Side-chain swaps in a minibinder directed at the phosphocarrier protein HPr

The target was a bacterial phosphocarrier protein, HPr. Its binding site consisted mainly of two loop segments and the adjoining helical residues.

Target sequence: MVKRRVDTLQRYNPVPISMLINTANSFACDIFVECGKNKVNAKNYDEMKRNLVTQYGHLLFYFNGVDEDDAGKKIEQMFLP

Starting minibinder (66 residues): SVEEYRKLIKKLANAGDFFGLVRLHRILMIQLKQAIKNYGEDSKEAQDLKKLALEVQQIVFIMPSP

In silico complex, binder last:
Amino acid sequence: MVKRRVDTLQRYNPVPISMLINTANSFACDIFVECGKNKVNAKNYDEMKRNLVTQYGHLLFYFNGVDEDDAGKKIEQMFLP
Amino acid sequence: SVEEYRKLIKKLANAGDFFGLVRLHRILMIQLKQAIKNYGEDSKEAQDLKKLALEVQQIVFIMPSP
């Protein structure tokens, strides 16, 4: 299992939810994300839209599967300038 | 001021103006980076801008993209 924290206030353009979910769905591993609350399945649009809170400036991602390292690197890169 | 920015955020969100909110987020991030440079990350100026940028980010995050 790989655990990665991202700072969401580094880019001038914000990361849209659809782009994050589409990227998460390109990997085989399980991907969960949280912000001080329940873990949300990053591959599920309804859960992400309904349950993910983004107002604290950081997200914590959990990756578990064969491609967990690749997924972690890719998701982390999405939040970098 | 913070209140003027919040009124603008509400106006853009109510109008569903995705690109206006993205542009506002860019403006806030430019000002935030400058405030951190000039006054420090823990300053009231930087913290106020950070809260505003996060507010815009939350709205854009859940909006349908055009």

All structures and outcomes described here were model predictions, not experimental results.

In the starting design, binder helix 2 lay along target Leu9 to Pro14, with Arg26, Met29, Ile30 and Lys33 gathered around target Tyr12. Binder helix 3 bridged this loop and the second, target Leu52 to Gly57. Each mutant was made from the running best and compared with it.

1. Val60Lys was predicted to leave the stability of the complex about unchanged. Binder Val60, in helix 3, had rested against target Pro14, and the lysine did the same, probably through the hydrocarbon part of its side chain. Nearby, binder Gln58 traded a hydrogen bond to the backbone of target Gln55 for one to that of Thr54. The starting design remained the running best.

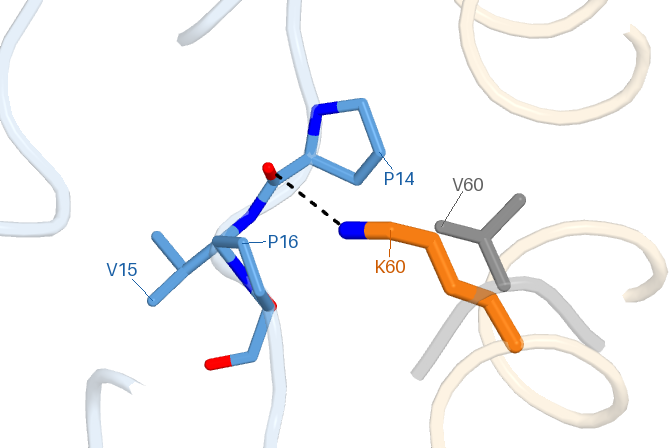
Val60Lys beside target Pro14, Val15 and Pro16, with the old side chain in gray, the new one in orange and target residues in blue. Only one of the repeated predictions is pictured each time, with dashes for its possible hydrogen bonds; the text counts only contacts that most of the models share.

2. Val22Ile/Met29Ile seemed to help predicted binding. Both swaps lay in helix 2. Binder Ile22 kept the valine's contact with target Pro14, while Ile29 kept target Leu9 and Tyr12 but gave up Gln10, which binder Lys33 picked up. A branched, less flexible side chain may have suited the surface between Leu9 and Tyr12, although neither swap was tested alone. This mutant became the running best.

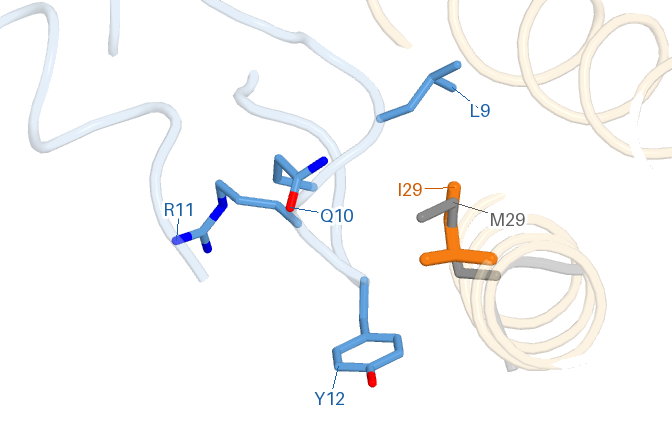
Met29Ile beside target Leu9, Gln10, Arg11 and Tyr12.

3. Ile22Val/Arg26Lys/Lys33Arg/Phe61Met was modelled as likely a better binder than the running best. Binder Arg33 kept the lysine's hydrogen bond to the backbone of target Gln10 and added one to Tyr12. Binder Lys26 stayed against Tyr12 but left target Asn13, and the restored Val22 only grazed the target. In helix 3, Phe61 had lain against target Ile17 and Leu52, whereas Met61 met target Val15 and formed a main-chain hydrogen bond with Ile17. The added hydrogen bonding may have contributed, but no single swap could be credited. All four were carried forward.

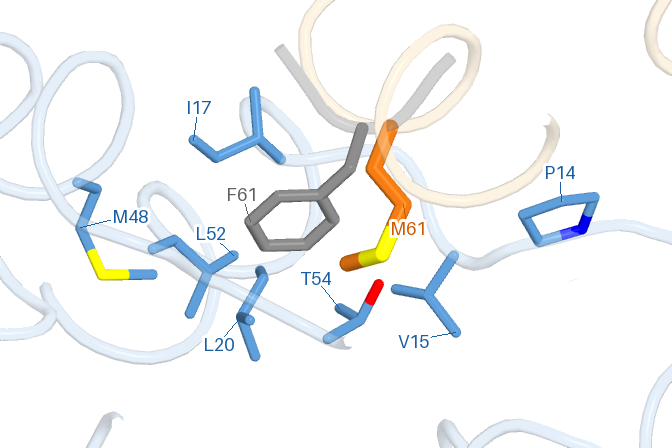
Phe61Met among target residues including Val15, Ile17 and Leu52.

4. Modelling Arg33Phe/Gln57Trp/Gln58Leu/Val60Ile suggested far poorer binding to the target. The mutant could not be placed reliably, so its contacts were unknown. Beforehand, binder Arg33 had hydrogen-bonded to target Gln10 and Tyr12, Gln57 to target Thr8, and Gln58 to the backbone of target Leu52 and Thr54. Largely nonpolar replacements presumably could not satisfy these polar groups. The mutant was discarded.

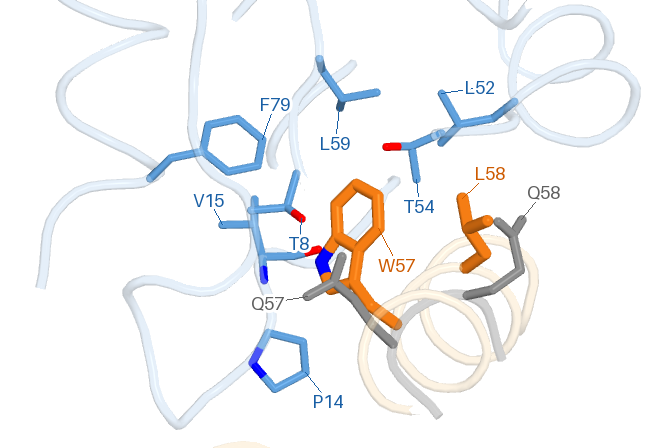
Gln57Trp and Gln58Leu among target residues including Thr8, Pro14, Leu52 and Thr54.

5. Ser65Pro was computed to be an affinity-enhancing change. In the binder's C-terminal loop, serine and proline alike only brushed target Pro16 and Ser18, but binder Met61 gained packing against target Ile17. Proline restricts the backbone, so it may have acted indirectly by steadying the end of helix 3. The swap joined the running best.

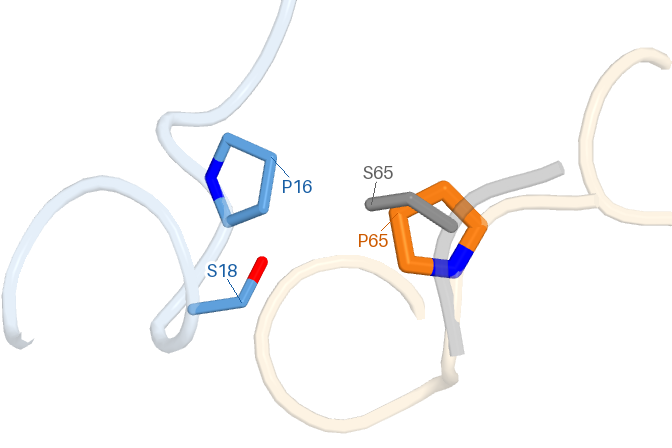
Ser65Pro beside target Pro16 and Ser18.

6. Val22Ala/Leu32Met/Arg33Ser/Gln58Asp was predicted to destabilize the complex greatly. Binder Ser33 made no lasting contact where arginine had held target Gln10 and Tyr12. The shorter Asp58 still bonded to target Thr54 but no longer to the backbone of Leu52. Binder Ala22 remained peripheral, and Met32 gained packing against target Leu9. The lost hydrogen bonds plausibly outweighed that gain, and none of the swaps was kept.

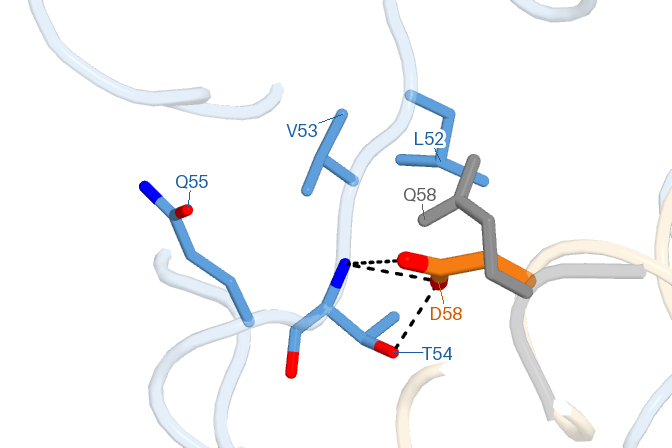
Gln58Asp beside target Leu52, Val53, Thr54 and Gln55.

7. Leu54Thr seemed to hurt predicted binding severely. From helix 3, binder Leu54 had packed against target Leu9, Gln55 and Gly57, spanning both loops. The smaller, more polar threonine only skimmed this surface, and binder Gln57, Gln58 and Ile62 also lost contacts. This isolated swap suggested that nonpolar bulk here helped seat the rest of the helix. Leucine was retained.

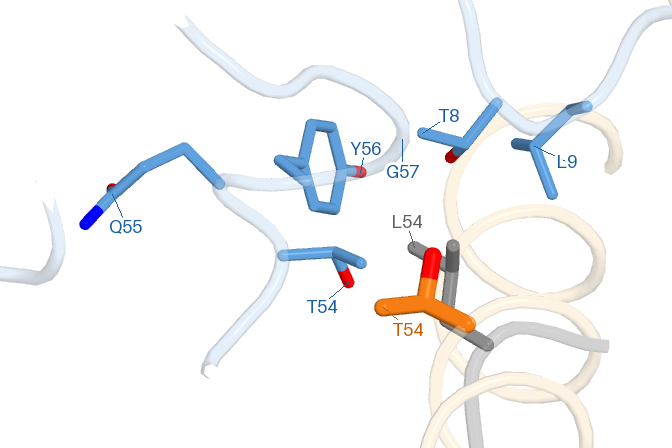
Leu54Thr among target residues including Leu9, Gln55, Tyr56 and Gly57.

8. Lys50Thr/Ala53Thr was expected to bind on par with the running best. Binder position 50 largely withdrew from target Leu9, while position 53, a turn along helix 3, came into contact with it. One contact may simply have replaced the other. The running best stood.

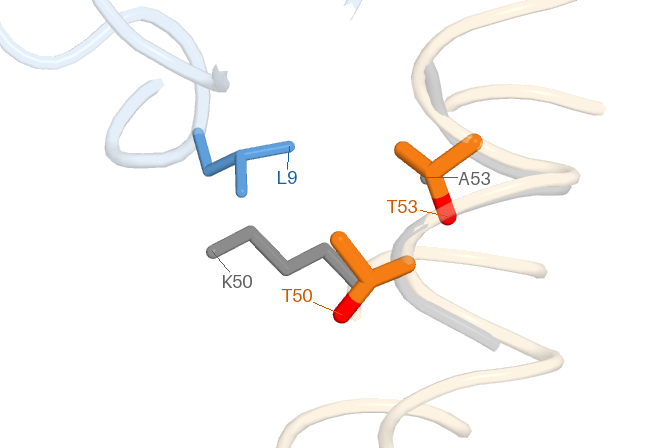
Lys50Thr and Ala53Thr beside target Leu9.

9. Modelling His25Asn/Lys26Arg/Ala53Arg/Met61Ser suggested much poorer binding. No dependable bound arrangement emerged. Binder His25 had bonded to the backbone of target Tyr12 and leaned on Pro14, and Met61 had covered target Val15 and Ile17. Smaller polar replacements may have forfeited these contacts, and Arg53 may have crowded target Leu9. Binder Arg26 was a less likely cause, having been present in the starting design. The mutant was dropped.

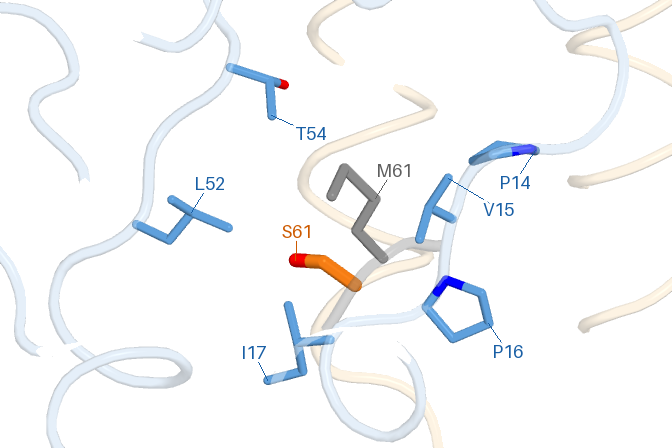
Met61Ser, laid onto the earlier design's pose, among target residues including Val15, Pro16 and Ile17.

10. Ala13Lys/Ile62His was computed to be roughly affinity-neutral. Binder position 13, in helix 1, had no persistent target contact with either residue. In helix 3, Ile62 had packed against target Lys49, and His62 also reached Ile17 and Leu52, hydrogen-bonding to the latter's backbone. Binder Met61 lost its packing against Ile17, which perhaps offset these additions. Neither swap was adopted.

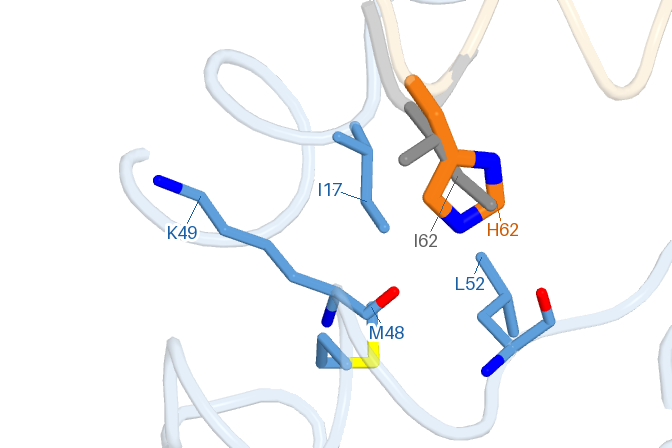
Ile62His beside target Ile17, Met48, Lys49 and Leu52.

11. Lys26Ile/Val60Ile was predicted to destabilize the complex. Binder position 26 still lay against target Tyr12, and position 60 against target Pro14. The contacts therefore did not explain the decline or show which swap caused it. The running best was unchanged.

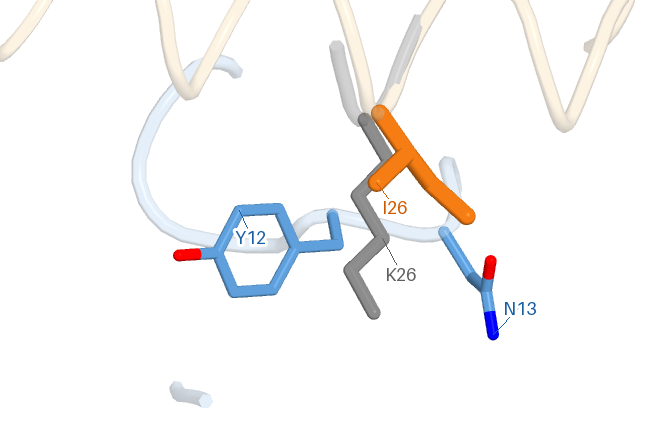
Lys26Ile beside target Tyr12 and Asn13.

12. Ile62Glu seemed to hurt modelled binding greatly. The isoleucine's packing against target Lys49 was lost, and glutamate made only glancing contact with target Ile17, Lys49 and Leu52. Despite the nearby lysine, no salt bridge appeared. A carboxylate was probably costly to place beside this partly nonpolar patch. Isoleucine was retained.

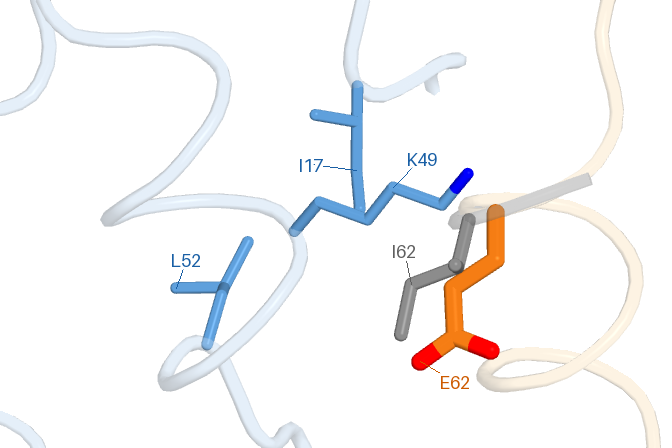
Ile62Glu beside target Ile17, Lys49 and Leu52.

13. His25Ala/Arg33Lys/Ile62His/Pro65Met was modelled as likely a far poorer binder than the running best. Binder Ala25 lost the hydrogen bond to the backbone of target Tyr12 and most contact with Pro14, and Lys33 lacked the arginine's bond to Tyr12. Binder His62 bonded to the backbone of target Lys49 and Leu52, and Met65 packed against target Pro16. Since His62 and Lys33 had been tolerated elsewhere, removal of His25 or Pro65 was the likelier cause. Nothing was carried forward.

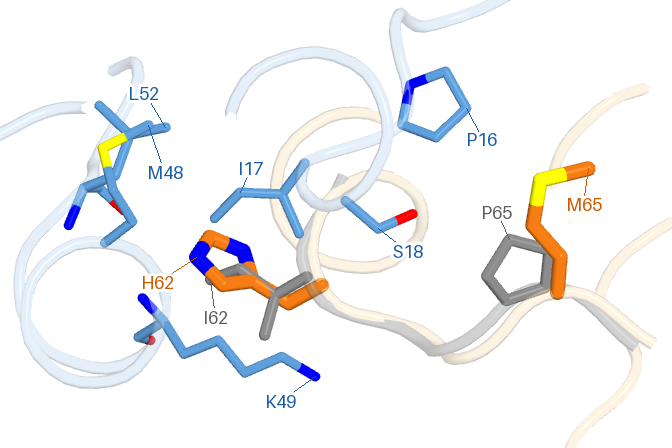
Ile62His and Pro65Met among target residues including Pro16, Lys49 and Leu52.

14. Modelling Gln47Lys/Ile62His suggested essentially unchanged binding. Binder position 47, in helix 3, had no stable contact before or after. His62 kept the packing against target Lys49 and added contact with Ile17 and backbone hydrogen bonds to Lys49 and Leu52, while binder Arg33 lost its packing against target Tyr12. Extra contacts at position 62 again came without a net gain, and the running best stood.

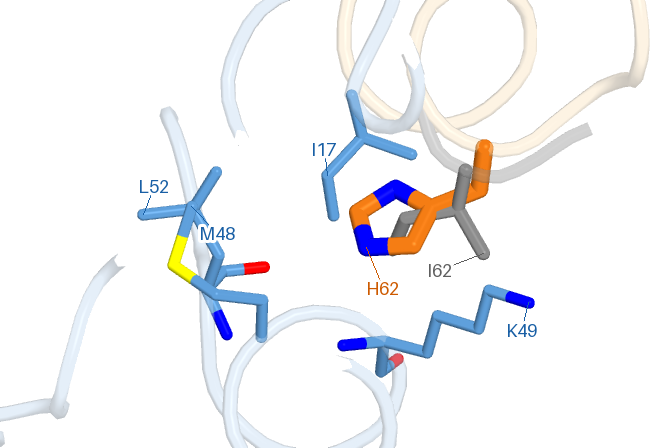
Ile62His with target Ile17, Met48, Lys49 and Leu52.

15. Lys26Ser/Ile29Val/Ala53Asn/Leu54Asn was computed to be strongly affinity-reducing. The mutant's position on the target was uncertain. The swaps shortened binder Lys26 and Ile29, which had flanked target Tyr12, and put polar amides at positions that had faced target Leu9. Given the result for Leu54Thr, losing the binder's leucine might have sufficed, although the other swaps could have contributed. The mutant was set aside.

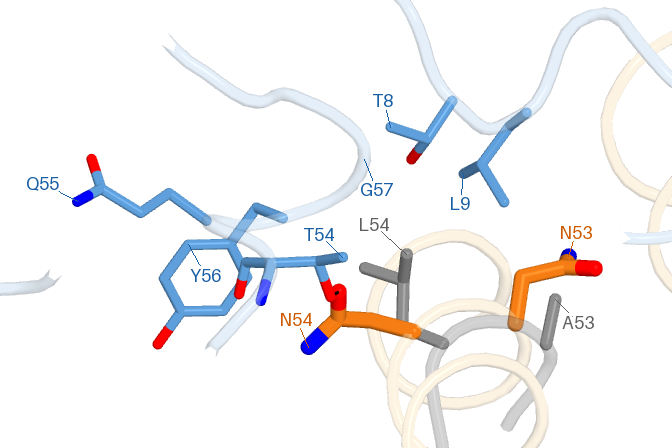
Leu54Asn and Ala53Asn among target residues including Leu9, Gln55 and Gly57.

16. Lys26Met/Ile62Tyr was predicted to destabilize the complex severely. Binder Met26 kept the contact with target Tyr12. Tyr62 kept target Lys49, reached Ile17 and bonded to the backbone of Leu52, but binder Gln58 lost its own bond to that backbone and Met61 left target Val15. The large ring may have displaced its neighbors, although removal of the charge at position 26 could also have mattered. Neither swap was kept.

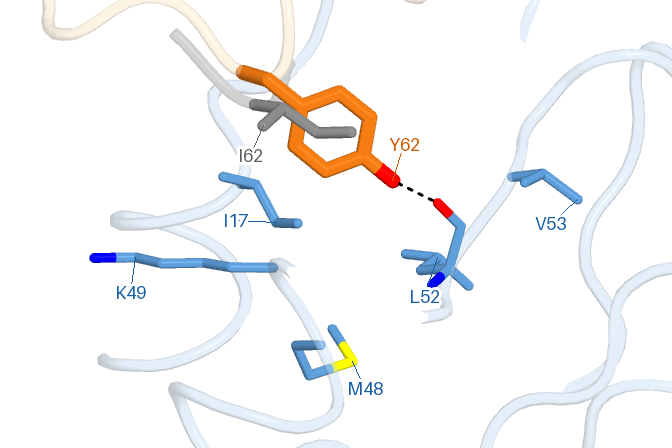
Ile62Tyr among target residues including Ile17, Lys49 and Leu52.

The best design overall was mutant 5, which differed from the start by Arg26Lys/Met29Ile/Lys33Arg/Phe61Met/Ser65Pro. It was predicted to bind far better than the starting design, and its interface was modelled with confidence.

Final sequence: SVEEYRKLIKKLANAGDFFGLVRLHKILIIQLRQAIKNYGEDSKEAQDLKKLALEVQQIVMIMPPP

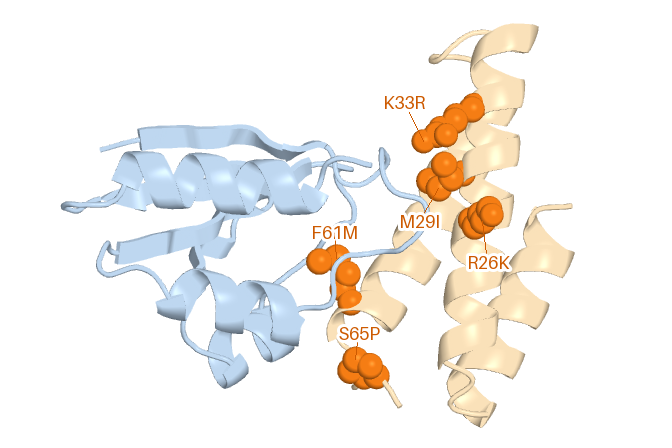
The whole final complex, with the target in pale blue, the binder in pale orange and side chains that differ from the start as orange spheres.

Overall, the predictions favored a binder that hydrogen-bonded to the backbone of both target loops while covering their nonpolar side chains. On binder helix 2, this meant histidine at 25 and arginine at 33 as hydrogen-bonding partners, with Lys26, Ile29 and Ile30 around target Tyr12. On helix 3, it meant leucine at 54 between the loops, glutamines at 57 and 58 to reach target Thr8, Leu52 and Thr54, and methionine at 61 against target Val15 and Ile17. Isoleucine or histidine suited binder position 62, proline suited 65, and position 60 accepted valine or lysine.

The predictions most directly disfavored a small polar residue at binder position 54 and an acidic one at 62. On the weaker evidence of combined swaps, they also disfavored short or nonpolar replacements at 25, 26, 33, 57 and 58, serine at 61, and tyrosine at 62.